# Fitting a nanobody to ribonuclease Sa

How can a binder grip a surface where positive, negative and oily side chains lie close together? A charge that suits one neighbour may repel the next, and covering a hydrophobic patch can strand a polar group away from water. Bacterial guanyl-specific ribonuclease Sa poses this problem for a nanobody (VHH). Every structure and every change in binding here comes from computation, not experiment.

Target sequence: MRGDDRRGDAYPAFLPREAHDVLRRIAAGGPFDHRQDGSTFQNRENRLPKQPRGYYREYTVETPGSDDRGARRIVTGGDPPREYFYSDDHYRSFRRFDLAEGASR

Starting nanobody: QVQLVESGGGLVQAGGSLRLSCAASGRISIVYAMGWFRQAPGKEREIVGAINDFDGRTYYADSVRGRVTISRDYAQNTVYLQMNSLKPEDTAVYYCAATPLILPLSLLSPSKIDYWGQGTQVTVSS

Predicted complex (target, then binder):
Amino acid sequence: MRGDDRRGDAYPAFLPREAHDVLRRIAAGGPFDHRQDGSTFQNRENRLPKQPRGYYREYTVETPGSDDRGARRIVTGGDPPREYFYSDDHYRSFRRFDLAEGASR
Amino acid sequence: QVQLVESGGGLVQAGGSLRLSCAASGRISIVYAMGWFRQAPGKEREIVGAINDFDGRTYYADSVRGRVTISRDYAQNTVYLQMNSLKPEDTAVYYCAATPLILPLSLLSPSKIDYWGQGTQVTVSS
Repeated sequence: MRGDDRRGDAYPAFLPREAHDVLRRIAAGGPFDHRQDGSTFQNRENRLPKQPRGYYREYTVETPGSDDRGARRIVTGGDPPREYFYSDDHYRSFRRFDLAEGASR
Repeated sequence: QVQLVESGGGLVQAGGSLRLSCAASGRISIVYAMGWFRQAPGKEREIVGAINDFDGRTYYADSVRGRVTISRDYAQNTVYLQMNSLKPEDTAVYYCAATPLILPLSLLSPSKIDYWGQGTQVTVSS
């Protein structure tokens, strides 16, 4: 039996709405609003599992009312993206998520 | 969603041993850490220990250090808590926990846990 709301298509509850737009743009290949979007995330503090250079990419998630990029980020792993991480504290911590629960049905 | 089902609780004499199991299912690919918390009557839920998903590093609370071991069976998606030298103070409901949150295991707290099991009672008699 299918789930009531096709839950595999829903974004995780911890993501702000602004992250949804960024995820759609990532899937479309752009466009992005910041020069840094799509650039390599270096993972210098080893918060995420170690991977070859270029495996992780970073994207800005808008913070409403902020004049700067704020602290919200999405990091993807793989090309095309196979892993997703969200940080709201400028890479000090992450929440791992995926977009594909049940999506292929 | 991630579903967690604990088993292995029961009554044990002081000085005895008990092994708890937690079978995980569902969207387990997003889980960073799994672990065990406990709640004694009239007390707050507290961490017992945790294990991360990618390098198997563990953390144990001071109150149980040296007496417990957390291990994982990746083929069965099951986390175990082996408890030895049990004391009456270890009497509590034990909860399996899972989180996609990536931070040092020593900083895990109940507020940072996304998924809980139903709990299993451990009673240590003197």

Numbering is sequential along each chain, not an antibody scheme. Edits are always to the binder, whose three binding loops are CDR1, CDR2 and CDR3. The starting design, which has no reliable predicted pose, is the first running best.

## CDR3 and its neighbouring loops

Problem 1. With no contacts to go on, what comes of combining Ser29 to Trp (CDR1), Asp53 to Trp (CDR2), and Leu101 to Trp and Ile102 to Val (CDR3)?

Solution. The variant underperforms the start in silico. Its placement remains uncertain, so neither a contact nor any single edit can be blamed.

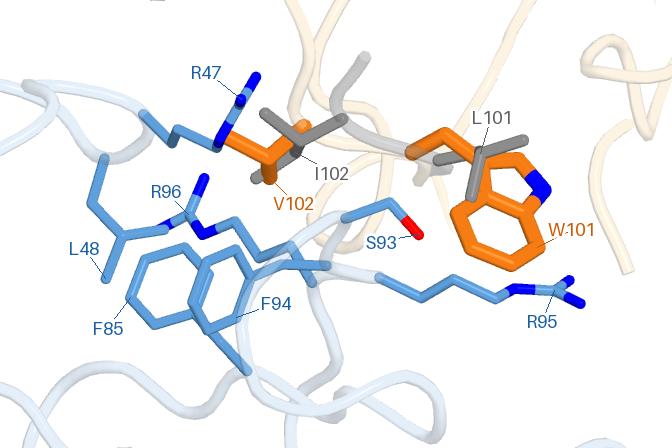
Leu101 to Trp and Ile102 to Val near target Arg47, Phe94 and Arg95, with old side chains gray, new ones orange and target residues blue. Dashes in these pictures mark polar contacts in a single prediction; a bond that most other predictions lack is treated as absent in the text.

Problem 2. Pro100 in CDR3 has no defined partner either. How does Pro100 to Arg fare?

Solution. It outperforms the start in silico and becomes the running best. A pose emerges in which Arg100 lies against target Phe14 and Arg95 and forms a salt bridge with target Glu101. It also hydrogen-bonds to the backbone of target Arg96, including a link between the two main chains. Arginine's long stem and charged tip probably let it pack and pair at once.

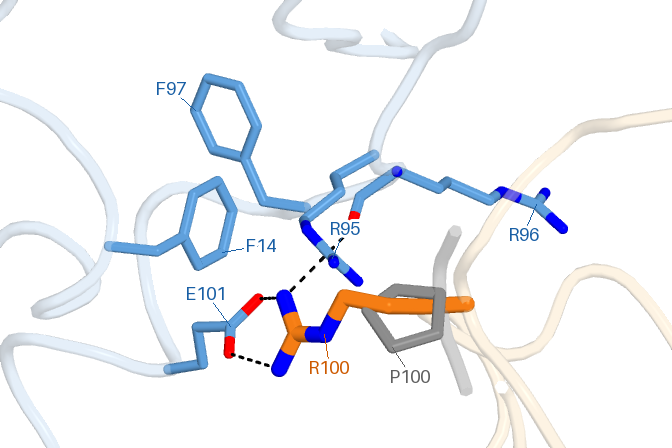
Pro100 to Arg beside target Phe14, Arg95, Arg96 and Glu101.

Problem 3. Binder Arg100 offers packing, hydrogen bonds and charge. What happens with Arg100 to Trp?

Solution. This trial underperforms the running best in silico, and the pose becomes unreliable. Tryptophan has ample surface but cannot form the salt bridge, which suggests that bulk is not enough.

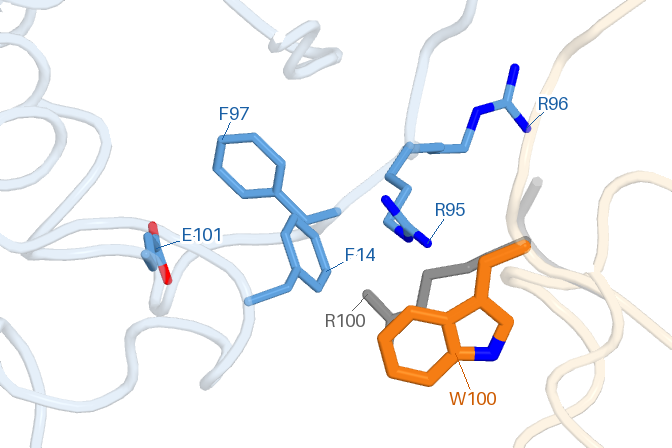
Arg100 to Trp beside target Phe14, Arg95, Arg96 and Glu101.

## CDR1 and nearby contacts

Problem 4. Arg27 in CDR1 forms a salt bridge with target Asp98, rests on target Ala100 and Glu101, and hydrogen-bonds to target Ser104 and the Ala100 backbone. What does Arg27 to Asp do?

Solution. In silico it underperforms by a wide margin, leaving no dependable pose. A short acid probably loses arginine's reach while being repelled by the target's two carboxylates.

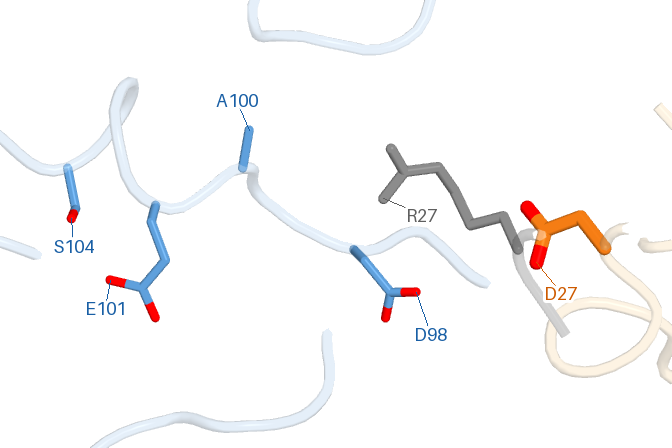
Arg27 to Asp near target Asp98, Ala100, Glu101 and Ser104.

Problem 5. Target Arg96 hydrogen-bonds to the backbone of binder Val31, grazes Tyr32 and forms a salt bridge with Asp53, besides its bonds to Arg100. What follows from Val31 to Leu, Tyr32 to Phe, Asp53 to Ser and Arg100 to Pro together?

Solution. The combination greatly underperforms in silico and cannot be placed with confidence. Removing the charged partners of target Arg96 and Glu101 is a plausible cause, though the edits cannot be separated here.

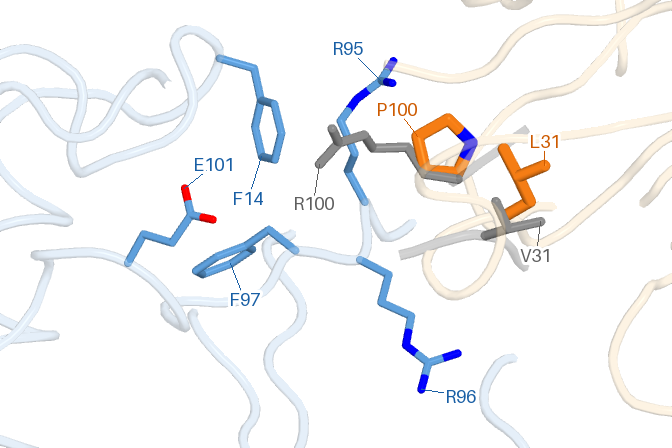
Arg100 to Pro and Val31 to Leu around target Phe14, Arg95, Arg96 and Glu101.

## CDR2

Problem 6. Binder Arg57 makes no lasting contact with the target. What is the effect of Arg57 to Asp?

Solution. The edit outperforms the running best in silico and is carried forward. Asp57 finds no steady partner either, and binder Ser29 loses a hydrogen bond to target Asp98. The contacts do not explain the gain, though less positive charge might suit the target's arginines at a distance.

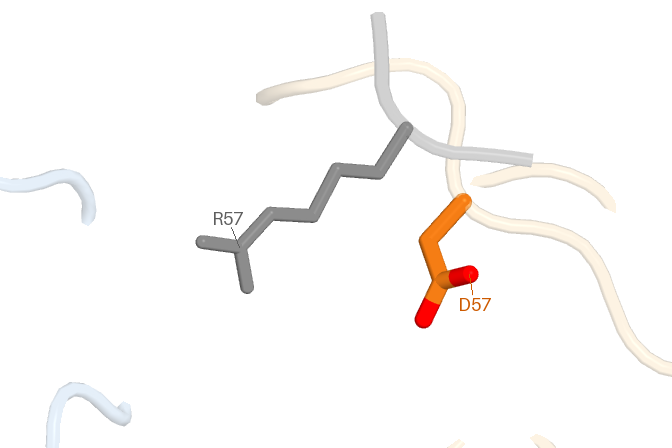
Arg57 to Asp, with no target residue close enough to draw.

Problem 7. Binder Asp55 also lacks a steady partner. How does Asp55 to Tyr compare?

Solution. It underperforms in silico, even though Tyr55 settles against target Pro49 and Lys50 and hydrogen-bonds to the Lys50 backbone. Losing a negative charge near that lysine may cost more than the new contacts return.

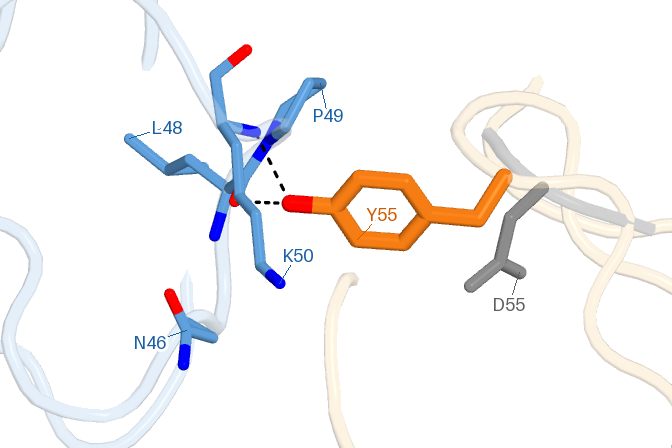
Asp55 to Tyr near target Asn46, Leu48, Pro49 and Lys50.

## Along CDR3

Problem 8. Binder Val31 and Arg100 still bond to target Arg96, while Tyr32 and Leu107 touch nothing consistently. What results from Val31 to Leu, Tyr32 to Phe, Arg100 to Pro and Leu107 to Arg?

Solution. This set underperforms heavily in silico, with no trustworthy pose. Asp53 is intact this time, so suspicion falls on the edits shared with trial 5, especially the loss of Arg100, without singling one out.

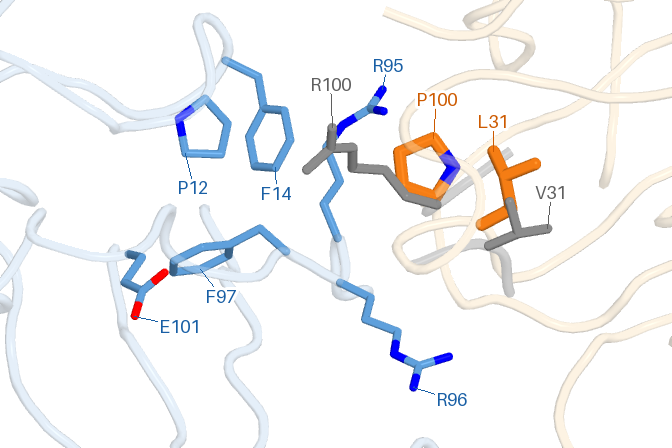
Arg100 to Pro and Val31 to Leu around target Pro12, Phe14, Arg96 and Glu101.

Problem 9. Binder Leu103 only brushes target Ser93. What does Leu103 to Val bring?

Solution. Valine outperforms leucine in silico, giving a new running best. Its contact with Ser93 is just as light, but binder Ser29 regains its hydrogen bond to target Asp98. Branching close to the backbone may steady CDR3, though the local contacts offer no explanation.

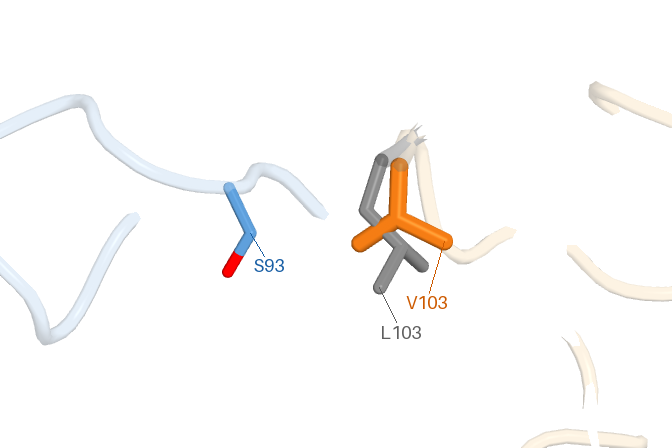
Leu103 to Val beside target Ser93.

Problem 10. Binder Pro104 lightly touches target Arg47. How does Pro104 to Lys fare?

Solution. Here the design underperforms sharply in silico. Lys104 holds no steady contact. In this setting, freeing the backbone from proline's ring or adding positive charge near an arginine may be costly.

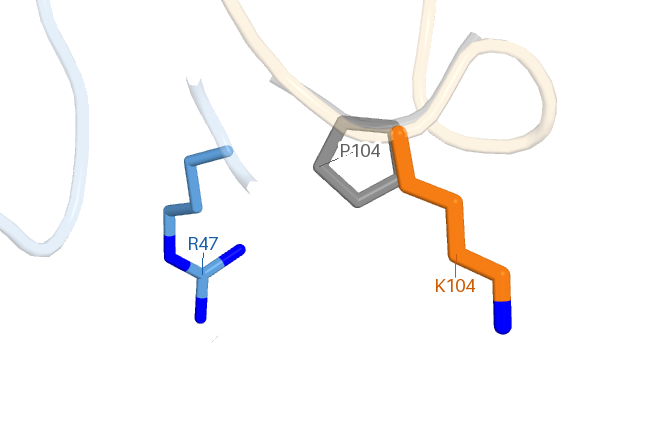
Pro104 to Lys beside target Arg47.

Problem 11. Binder Asp114 has no persistent target contact. What happens with Asp114 to Ser?

Solution. The variant underperforms badly in silico and loses its defined pose. Direct contacts do not account for this. The carboxylate may support the shape of CDR3 or attract nearby target Arg95.

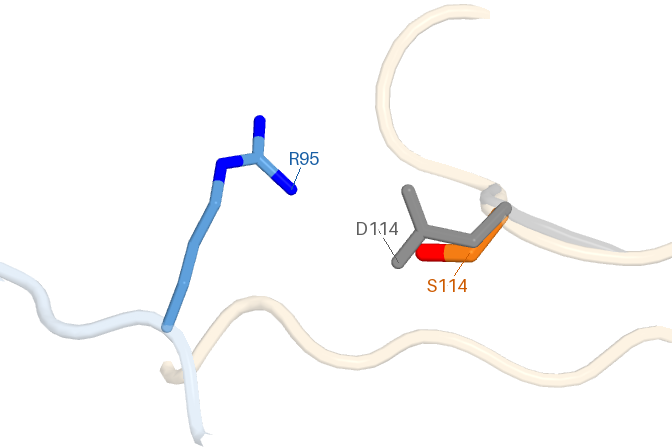
Asp114 to Ser near target Arg95, with the variant laid onto the earlier design's pose.

Problem 12. Binder Arg100 packs against target Phe14, Arg95 and Arg96, bonds to the Arg96 backbone and pairs with target Glu101. What does Arg100 to Pro do alone?

Solution. It underperforms in silico by a large margin. Pro100 keeps the main-chain bond and packing with target Arg96, but the other contacts vanish. Binder Arg27 gains a bond to the target Asp98 backbone and leaves target Ala100, while binder Ile30 leaves target Glu101. The arginine side chain therefore seems to anchor this pose, and its loss could account for much of trials 5 and 8.

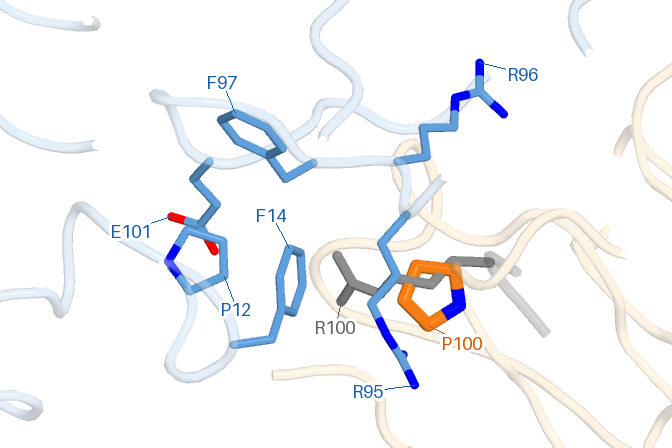
Arg100 to Pro beside target Phe14, Arg95, Arg96 and Glu101.

## Across the binding loops

Problem 13. Binder Ser29 hydrogen-bonds to target Asp98 and, through its backbone, to target Arg96. What comes of Ser29 to Asp?

Solution. The edit underperforms severely in silico, and no reliable pose remains. It replaces a hydroxyl donor with a carboxylate, probably turning a bond to Asp98 into repulsion.

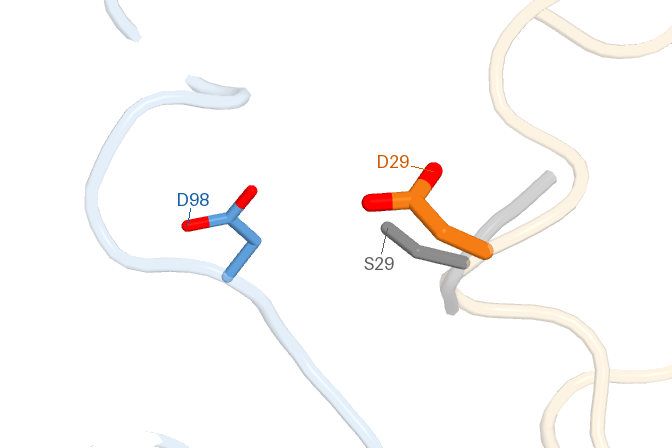
Ser29 to Asp beside target Asp98.

Problem 14. Binder Ile30 rests on target Phe97, Asp98 and Glu101, and Val31's backbone bonds to target Arg96. Binder Val103 and Pro104 skim target Ser93 and Arg47, respectively. What follows from Ile30 to Glu, Val31 to Phe, Val103 to Ile and Pro104 to Lys?

Solution. Together they outperform the running best in silico, and all four are kept. Binder Ile103 and Leu101 now pack against target Ser93, and Ile102 against target Arg47, which Lys104 just touches. CDR1 gives up ground: Phe31 has no steady partner, Glu30 sits near the like charge of target Asp98, and Arg27 loses its salt bridge and packing. The grip appears to shift toward CDR3. No single edit earns the credit, and the contrast with trial 10 suggests that lysine's effect depends on its surroundings.

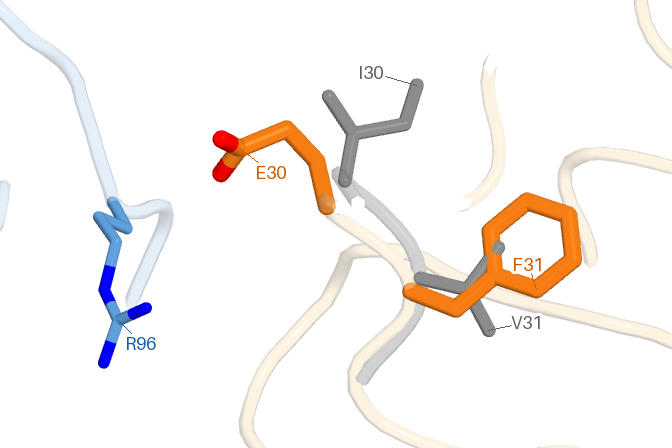
Ile30 to Glu and Val31 to Phe near target Arg96, with the old binder laid onto the new pose.

Problem 15. Binder Phe54 lies on target Leu48 and Pro49, and Ile103 on target Ser93. Binder Arg100 now only grazes target Phe94 and Arg95, as Lys104 does target Arg47. How do Phe54 to Leu, Arg100 to Glu, Ile103 to Glu and Lys104 to Tyr fare together?

Solution. In silico the set underperforms drastically, and its pose is uncertain. Shrinking an aromatic contact and adding acids to CDR3 could both hurt, but their shares are unknown.

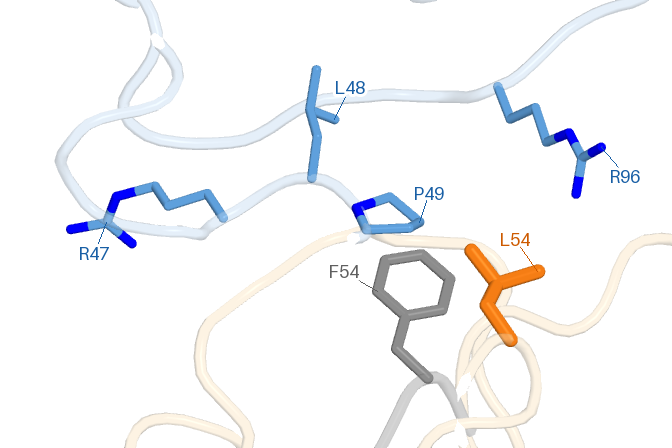
Phe54 to Leu near target Arg47, Leu48, Pro49 and Arg96.

Problem 16. Binder Leu107 has no stable target contact. What does Leu107 to Ser change?

Solution. It performs about level with the running best in silico and is not adopted. Ser107 also makes no steady contact, so this side chain probably contributes little.

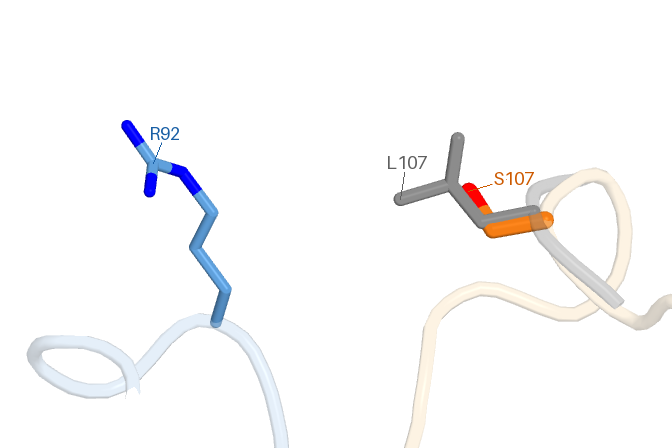
Leu107 to Ser near target Arg92.

## What this target wants

The overall best is the design from trial 14, which far outperforms the start in silico and has a confidently predicted interface. Relative to the start, it carries Ile30 to Glu, Val31 to Phe, Arg57 to Asp, Pro100 to Arg, Leu103 to Ile and Pro104 to Lys.

Final nanobody: QVQLVESGGGLVQAGGSLRLSCAASGRISEFYAMGWFRQAPGKEREIVGAINDFDGDTYYADSVRGRVTISRDYAQNTVYLQMNSLKPEDTAVYYCAATRLIIKLSLLSPSKIDYWGQGTQVTVSS

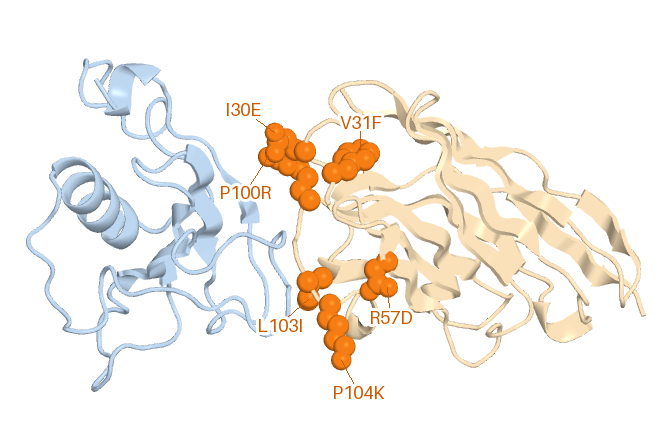
The whole final complex, with the target pale blue, the binder pale orange and side chains that differ from the start as orange spheres.

The predictions favor a hydrophobic stretch of CDR3 laid along the target. Binder Ile102 is central, packing against target Arg47, Leu48, Phe85 and Phe94 and pairing its backbone with that of Phe94. Binder Leu101 covers target Ser93 and Arg95, Ile103 adds packing on Ser93, and aromatic Phe54 covers target Leu48 and Pro49. These roles rest mainly on modelled contacts, since positions 54, 101 and 102 are never edited alone.

Among the binder's charges, the predictions favor an acid at 114, which finally forms a salt bridge with target Arg95, and acids at 55 and 57. They also favor arginine at 100, although its contacts are light in the final pose.

They disfavor proline or tryptophan at 100 and, in the earlier pose, aspartate at 27 or 29 facing target Asp98. Glu30 and Lys104 succeed only as part of a group, so neither is a general recommendation.